# Minibinder changes against the copper-sensing repressor CsoR

The target is the copper-sensing transcriptional repressor CsoR from Bacillota.

Target sequence: MEKGLCDEARARIINRFRRIEGQARGIQRMLAEHQDCREIIGQISALKAAVENAGKAFLIDYVEKCLEEELARGGDYRKTLREALSLLLTSRLS

Starting binder sequence: SDAENRADLAEIRALLRRSQELQAELDAGDGSNAEEILAERDATLFEALRVMRRLVKRQSKERLAVLARPGGAVSPEEYEQQLREIEAE

Predicted structure:
Amino acid sequence: MEKGLCDEARARIINRFRRIEGQARGIQRMLAEHQDCREIIGQISALKAAVENAGKAFLIDYVEKCLEEELARGGDYRKTLREALSLLLTSRLS
Amino acid sequence: SDAENRADLAEIRALLRRSQELQAELDAGDGSNAEEILAERDATLFEALRVMRRLVKRQSKERLAVLARPGGAVSPEEYEQQLREIEAE
């Protein structure tokens, strides 16, 4: 178990991926219907951004939990928070 | 909107800079104001997290709207359900 992760945060990320799965199936339907290639590429780009947002939301949940636990113990959470926030600001999770 | 997203990013960066300044004050001080400085540092970090959640939620809605355009990957029914889920987070 990762430090600070709770069942609620895990459930949220699972639900986000269920939505992403449905969105990907929508793109399969667009392909089966022979929709315009530029439109499909635009939808793929939007799905990529949705995956990135899901990752950011998950990381925020993780960081918040870690911060709460470190404050309760008086620990040093500065490094972890800086790393997580820097990752979120660059919008890179790959 | 792009302007709102840029404003949130700038606010987050400013809050992180403030947190670093408060930490430097803690490191340099003799401990006489430590409780106040720690409280402000922690409040600043939690505010940065709050702004980040607002930004990510807005971006999620913006991406969902693109996916839900006519003929897109997300149907109107799916859009309404997914929008409710994002807003409930």

Every structure and binding outcome described here comes from computational prediction, not from measurement.

## Step 1: R69N

With R69N, predicted binding is unchanged, and the starting design remains the parent sequence. R69, in a binder loop, only grazes target E39 and Q43, and N69 makes no lasting contact. Binder Q23 gains a hydrogen bond to target R78. The loop arginine appears to contribute little.

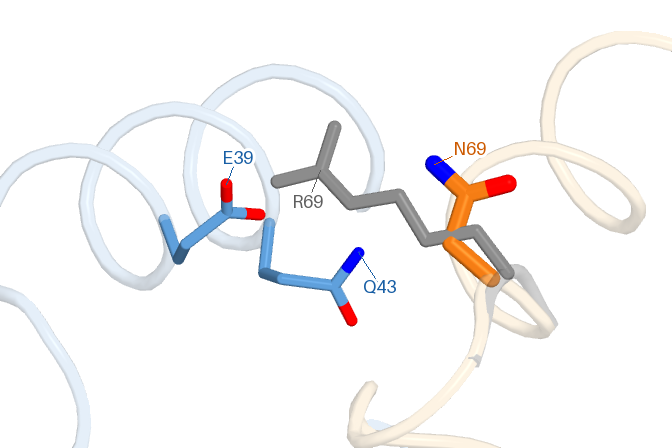
R69N beside target E39 and Q43, with the old side chain in gray, the new one in orange and target residues in blue. Here and below, any dashes link polar atoms that lie close in one sampled model; the description keeps to bonds found in a majority of the models.

## Step 2: G72W/A73Y

G72W/A73Y is expected to reduce affinity sharply and is discarded. In the parent loop, G72 brushes target M30 and Q43, while A73 rests on target G26 and makes a backbone hydrogen bond to Q43. The variant cannot be placed reliably on the target. This close approach probably leaves no room for aromatic rings, although neither change is tested alone.

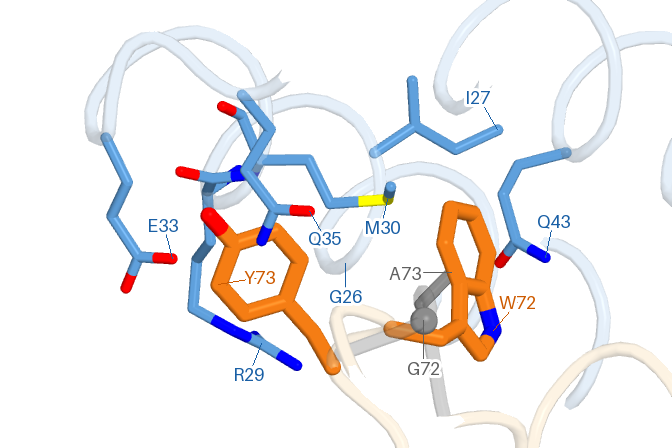
G72W/A73Y overlaid on the parent pose, near target G26, I27, M30 and Q43.

## Step 3: E85I

Predicted binding is greatly reduced by E85I, so the parent sequence stays. E85, in binder helix 3, lies against target R19 and forms a salt bridge with it. Isoleucine cannot pair with that charge, and the variant has no dependable binding pose, which suggests that the salt bridge is an important anchor.

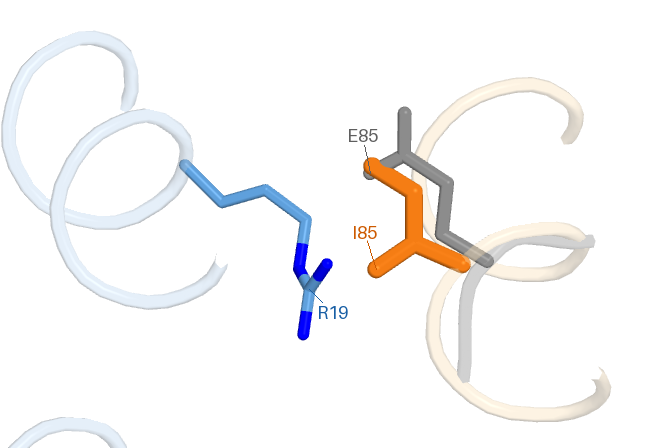
E85I overlaid on the parent pose, beside target R19.

## Step 4: R41L/L45M

R41L/L45M, in binder helix 2, leaves predicted binding about the same and is not kept. R41 has no stable contact, whereas L41 meets target R78. M45 retains the leucine's contact with target L81 and also reaches R78 and R82. Other contacts appear, including binder L38 with target R78, but binder M52 loses target L85. Wider contact brings no net gain here.

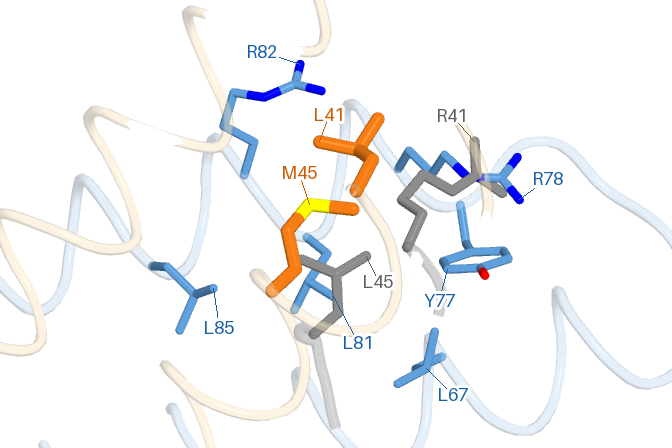
R41L/L45M with target R78, L81, R82 and L85.

## Step 5: A73G

A73G has no clear effect on predicted binding, and the parent sequence keeps alanine. Without its methyl group, this loop residue loses contact with target G26, but its backbone still bonds to target Q43 and now also to R29. Binder L45 picks up target L67. These gains may offset the lost packing.

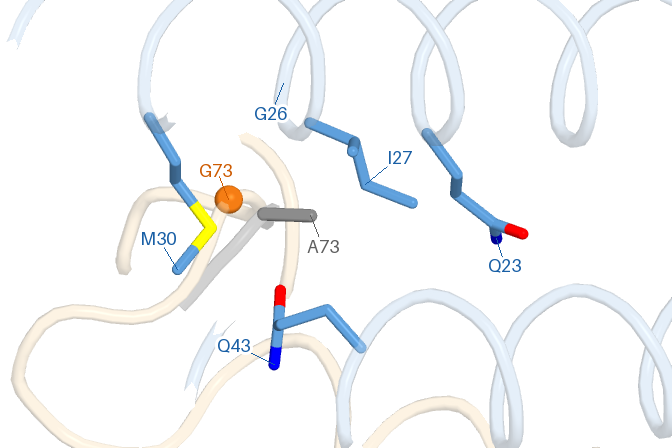
A73G among target Q23, G26, I27, M30 and Q43.

## Step 6: Q23L

Predicted binding is improved by Q23L, which enters the parent sequence. The glutamine in binder helix 1 has no persistent partner, while leucine lies against target R78, plausibly using the nonpolar stretch of the arginine side chain. Elsewhere, binder S60 gains a hydrogen bond to target R16 and binder I12 loses target L89, so the benefit may not be purely local.

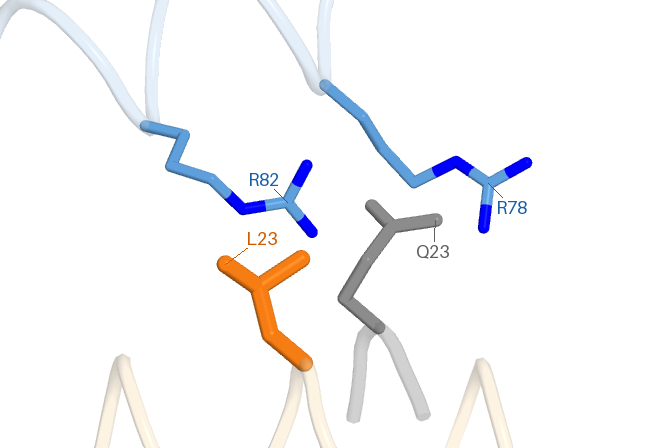
Binder Q23L beside target R78 and R82.

## Step 7: A73D

A73D greatly reduces predicted binding and is dropped. The parent's alanine fits against target G26 and I27, with its backbone bonded to Q43. With aspartate, no reliable pose emerges. A larger, charged group is probably hard to accommodate, and to keep hydrated, so close to the target helix.

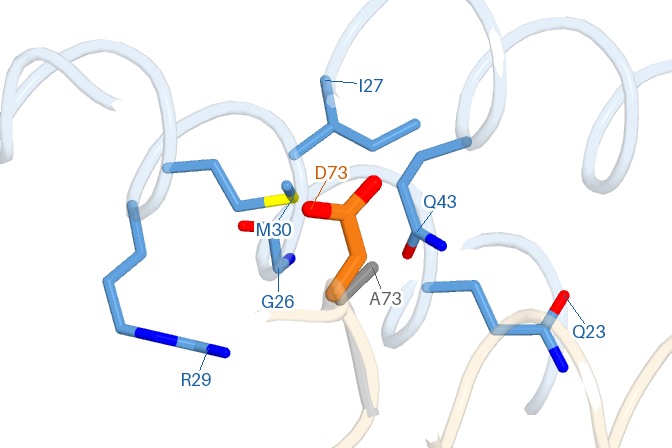
A73D overlaid on the parent pose, near target G26, I27, R29 and Q43.

## Step 8: V56Q

V56Q is expected to reduce affinity, so valine stays. In binder helix 2, V56 contacts target K56, whereas glutamine contacts target A57. Binder helix 1 gains packing with target L85, L88 and L89, but the hydrogen bond from binder S60 to target R16 disappears. A compact nonpolar side chain may fit between these helices better than a longer polar one.

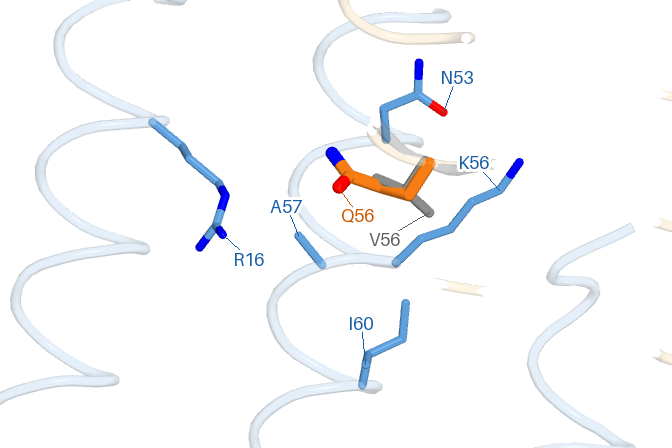
V56Q with target R16, N53, K56, A57 and I60.

## Step 9: G71Q

Predicted binding is unchanged with G71Q, and the change is not retained. Glycine and glutamine at this binder loop position both make a backbone hydrogen bond to target Q35. That interaction needs no particular side chain, which may explain the tolerance.

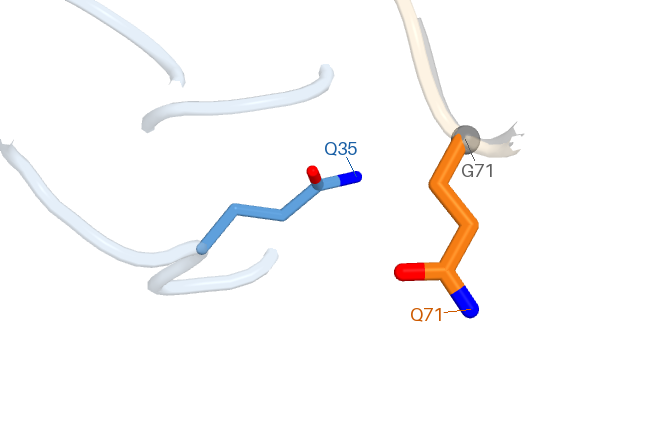
G71Q beside target Q35.

## Step 10: A73G

A73G, now made in the parent sequence carrying Q23L, strongly reduces predicted binding and is rejected. Glycine keeps the backbone bond to target Q43 but gives up packing against G26 and I27. The hydrogen bonds from binder G71 to target Q35 and from binder S60 to target R16 also vanish. Unlike in step 5, no bond to target R29 appears in exchange, so tolerance of glycine seems to depend on the rest of the binder.

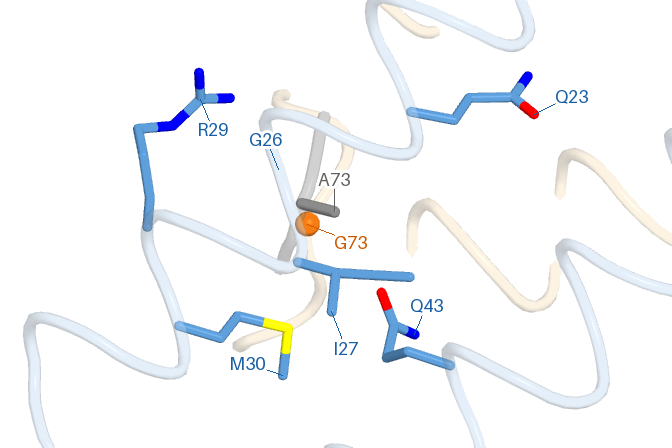
A73G with target G26, I27, R29 and Q43.

## Step 11: D42A/R63H

D42A/R63H is expected to enhance affinity, and both helix 2 changes join the parent sequence. A42 still touches target L71 but loses the aspartate's hydrogen bond to Y77, a target residue that binder L38 now contacts. H63 keeps the arginine's contact with target A49 and adds N53. A salt bridge between binder R69 and target E39 is lost. Removing a charge beside nonpolar residues may help, as may the fit of histidine, but their contributions cannot be separated.

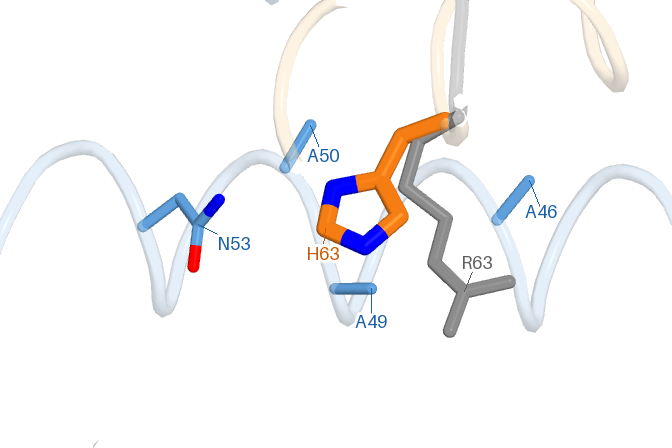
R63H with target A46, A49, A50 and N53.

## Step 12: R41K/L49R

Predicted binding is reduced with R41K/L49R, and neither change is kept. R41 only skims target Y77, L81 and L85, while K41 forms a salt bridge with target E70. L49, also in binder helix 2, sits against target I60, V63 and E64. Arginine there pairs with E64 but loses V63 and approaches the positive target R12. Binder F46 also loses target E68 and L71, though helix 1 gains contacts. Disturbed packing and charge repulsion may outweigh the new salt bridges.

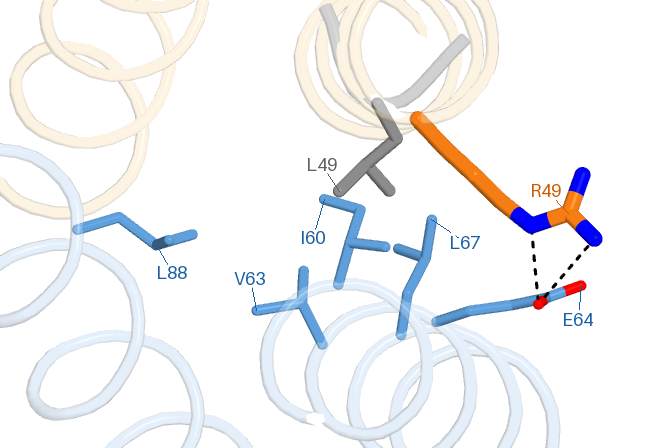
L49R with target I60, V63, E64, L67 and L88.

## Step 13: D27R/L49V

D27R/L49V makes no appreciable difference to predicted binding, so the parent sequence stands. In binder helix 1, D27 forms a salt bridge with target R78, whereas R27 finds no regular partner. The shorter V49 keeps target E64 but no longer reaches I60 or V63. New contacts may compensate: binder V56 meets target I60, and binder R41 and R69 pair with target E70 and E39, respectively.

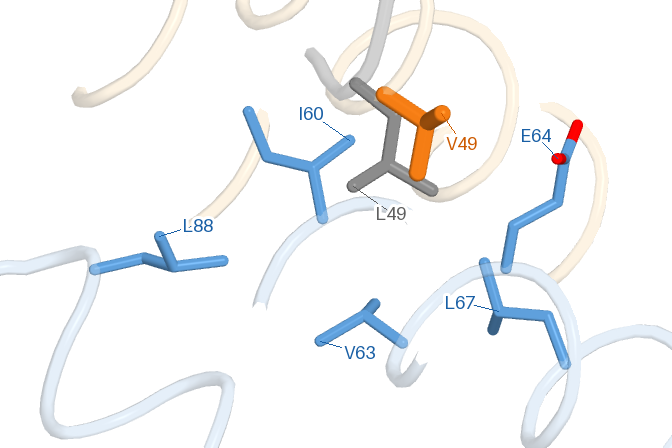
L49V with target I60, V63, E64, L67 and L88.

## Step 14: L9E/R41M

With L9E/R41M, predicted binding is improved, and the variant becomes the parent sequence. In binder helix 1, L9 contacts target L93 and S94, while E9 hardly reaches S94. M41 turns the arginine's glancing contacts into packing against target L81 and L85. Binder I12, L16 and S19 gain target S94, L88 and L85, respectively, while binder A42 loses target L71 and binder L45 loses target L67. Flexible, nonpolar methionine plausibly suits the target leucines, but it is not tested alone, and the pair containing R41L in step 4 gives no gain.

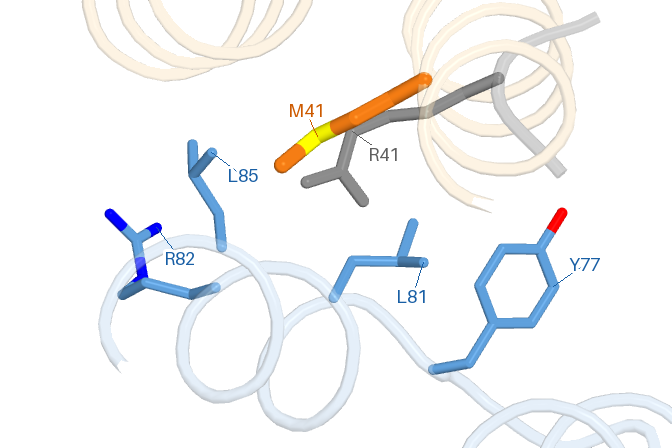
R41M with target Y77, L81, R82 and L85.

## Step 15: L49D/E89D

L49D/E89D is expected to reduce affinity substantially and is set aside. Binder L49 contacts target I60, V63, E64 and L88. Aspartate retains only E64 and puts a negative charge near both that residue and target D61. At the binder's C-terminus, D89 preserves the salt bridges to target R16 and R19 but loses packing against R16. Repulsion and lost nonpolar contact at position 49 are the likelier cause, though the changes are not separated.

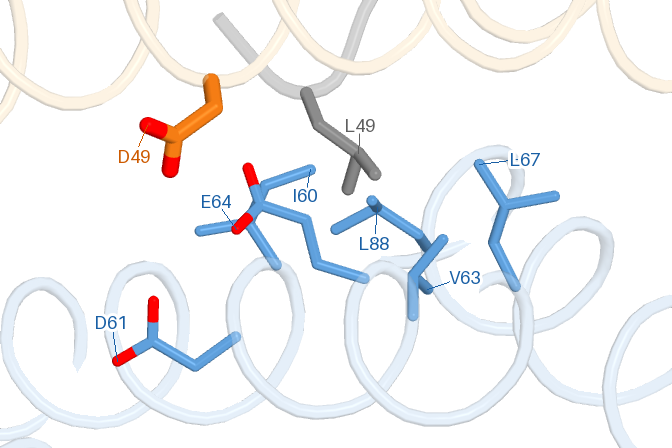
L49D with target I60, D61, V63, E64 and L88.

## Step 16: E35D/A42F

Predicted binding stays level with E35D/A42F, which is not carried forward. Neither acid at position 35 in binder helix 2 engages the target consistently. A42 touches only target L81, while phenylalanine also reaches L67, L71 and Y77. Binder L45 regains target L67, but binder L38 loses target R78 and L81, and binder M41 loses target L85. The ring seems to gain contacts at its neighbors' expense.

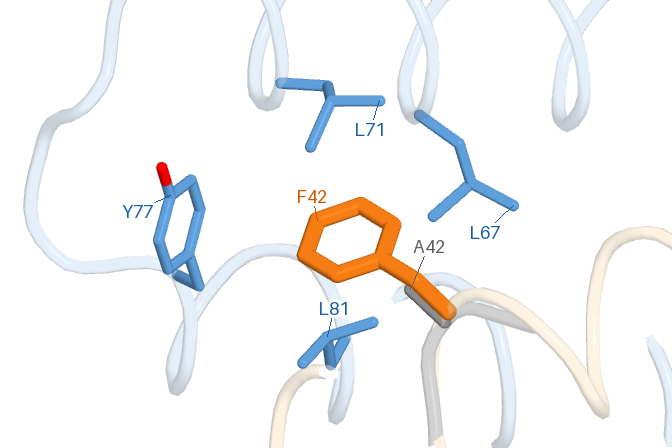
A42F with target L67, L71, Y77 and L81.

## Step 17: L23Q/A42F

L23Q/A42F leaves predicted binding essentially unchanged, and the parent sequence is retained. Glutamine at binder position 23 contacts target R82, as leucine does. F42 again extends from target L81 to L67, L71 and Y77, with the same losses at binder L38 and M41. Reversing Q23L carries no evident cost in this combination, so leucine's advantage may depend on context.

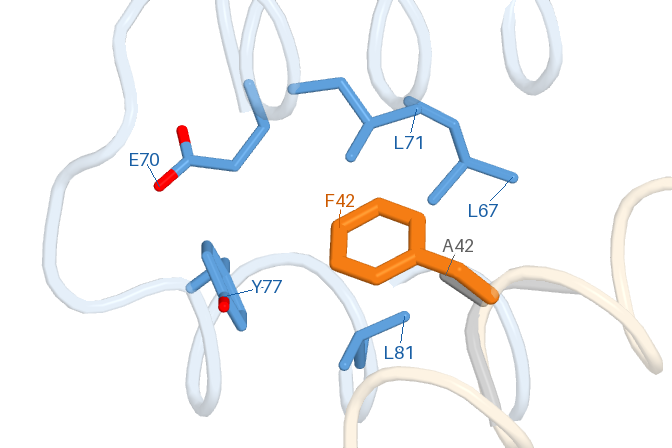
A42F with target L67, E70, L71, Y77 and L81.

## Final design: L9E/Q23L/R41M/D42A/R63H

The best design is the parent sequence from step 14, which also carries the changes from steps 6 and 11. Its predicted binding is greatly improved over the start, and its interface is modelled with confidence.

Final binder sequence: SDAENRADEAEIRALLRRSQELLAELDAGDGSNAEEILAEMAATLFEALRVMRRLVKRQSKEHLAVLARPGGAVSPEEYEQQLREIEAE

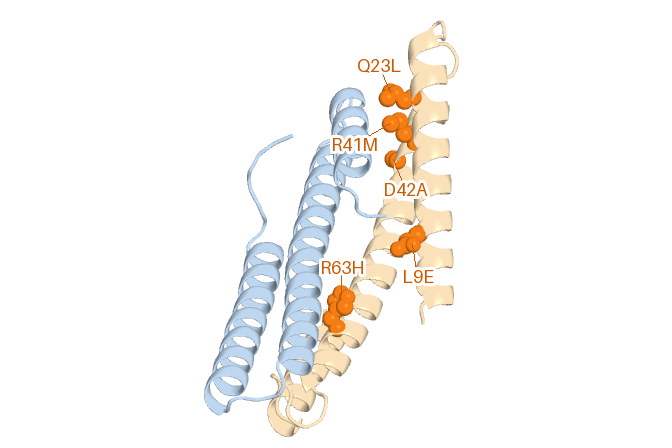
The final complex, with the target in pale blue, the binder in pale orange and side chains that differ from the start as orange spheres.

## What CsoR wants from a binder

The predictions favor nonpolar coverage of target L81, L85, L88 and L89, supplied mainly by binder L16, M41, L45 and M52, with binder F46 against target L67 and L71. Binder L49 extends this surface to target I60 and V63. Valine is tolerated there in one pairing, while both variants carrying a charge at 49 fare worse. Valine is favored over glutamine at binder position 56, and H63 lies against target A49 and N53.

The favored designs also match the target's charges. Binder R53 pairs with target D61 and E64, acidic E85 with target R19, and E89 with target R16 and R19. In the binder loop, alanine is the dependable choice at 73, fitting against target G26 and I27 while backbone groups bond to target Q35 and Q43.

The predictions argue against aromatic bulk across binder positions 72 and 73, aspartate or glycine at 73, a charge at 49, and loss of the acid at 85. Added contacts alone, as with F42, do not ensure better predicted binding when neighboring residues give up theirs.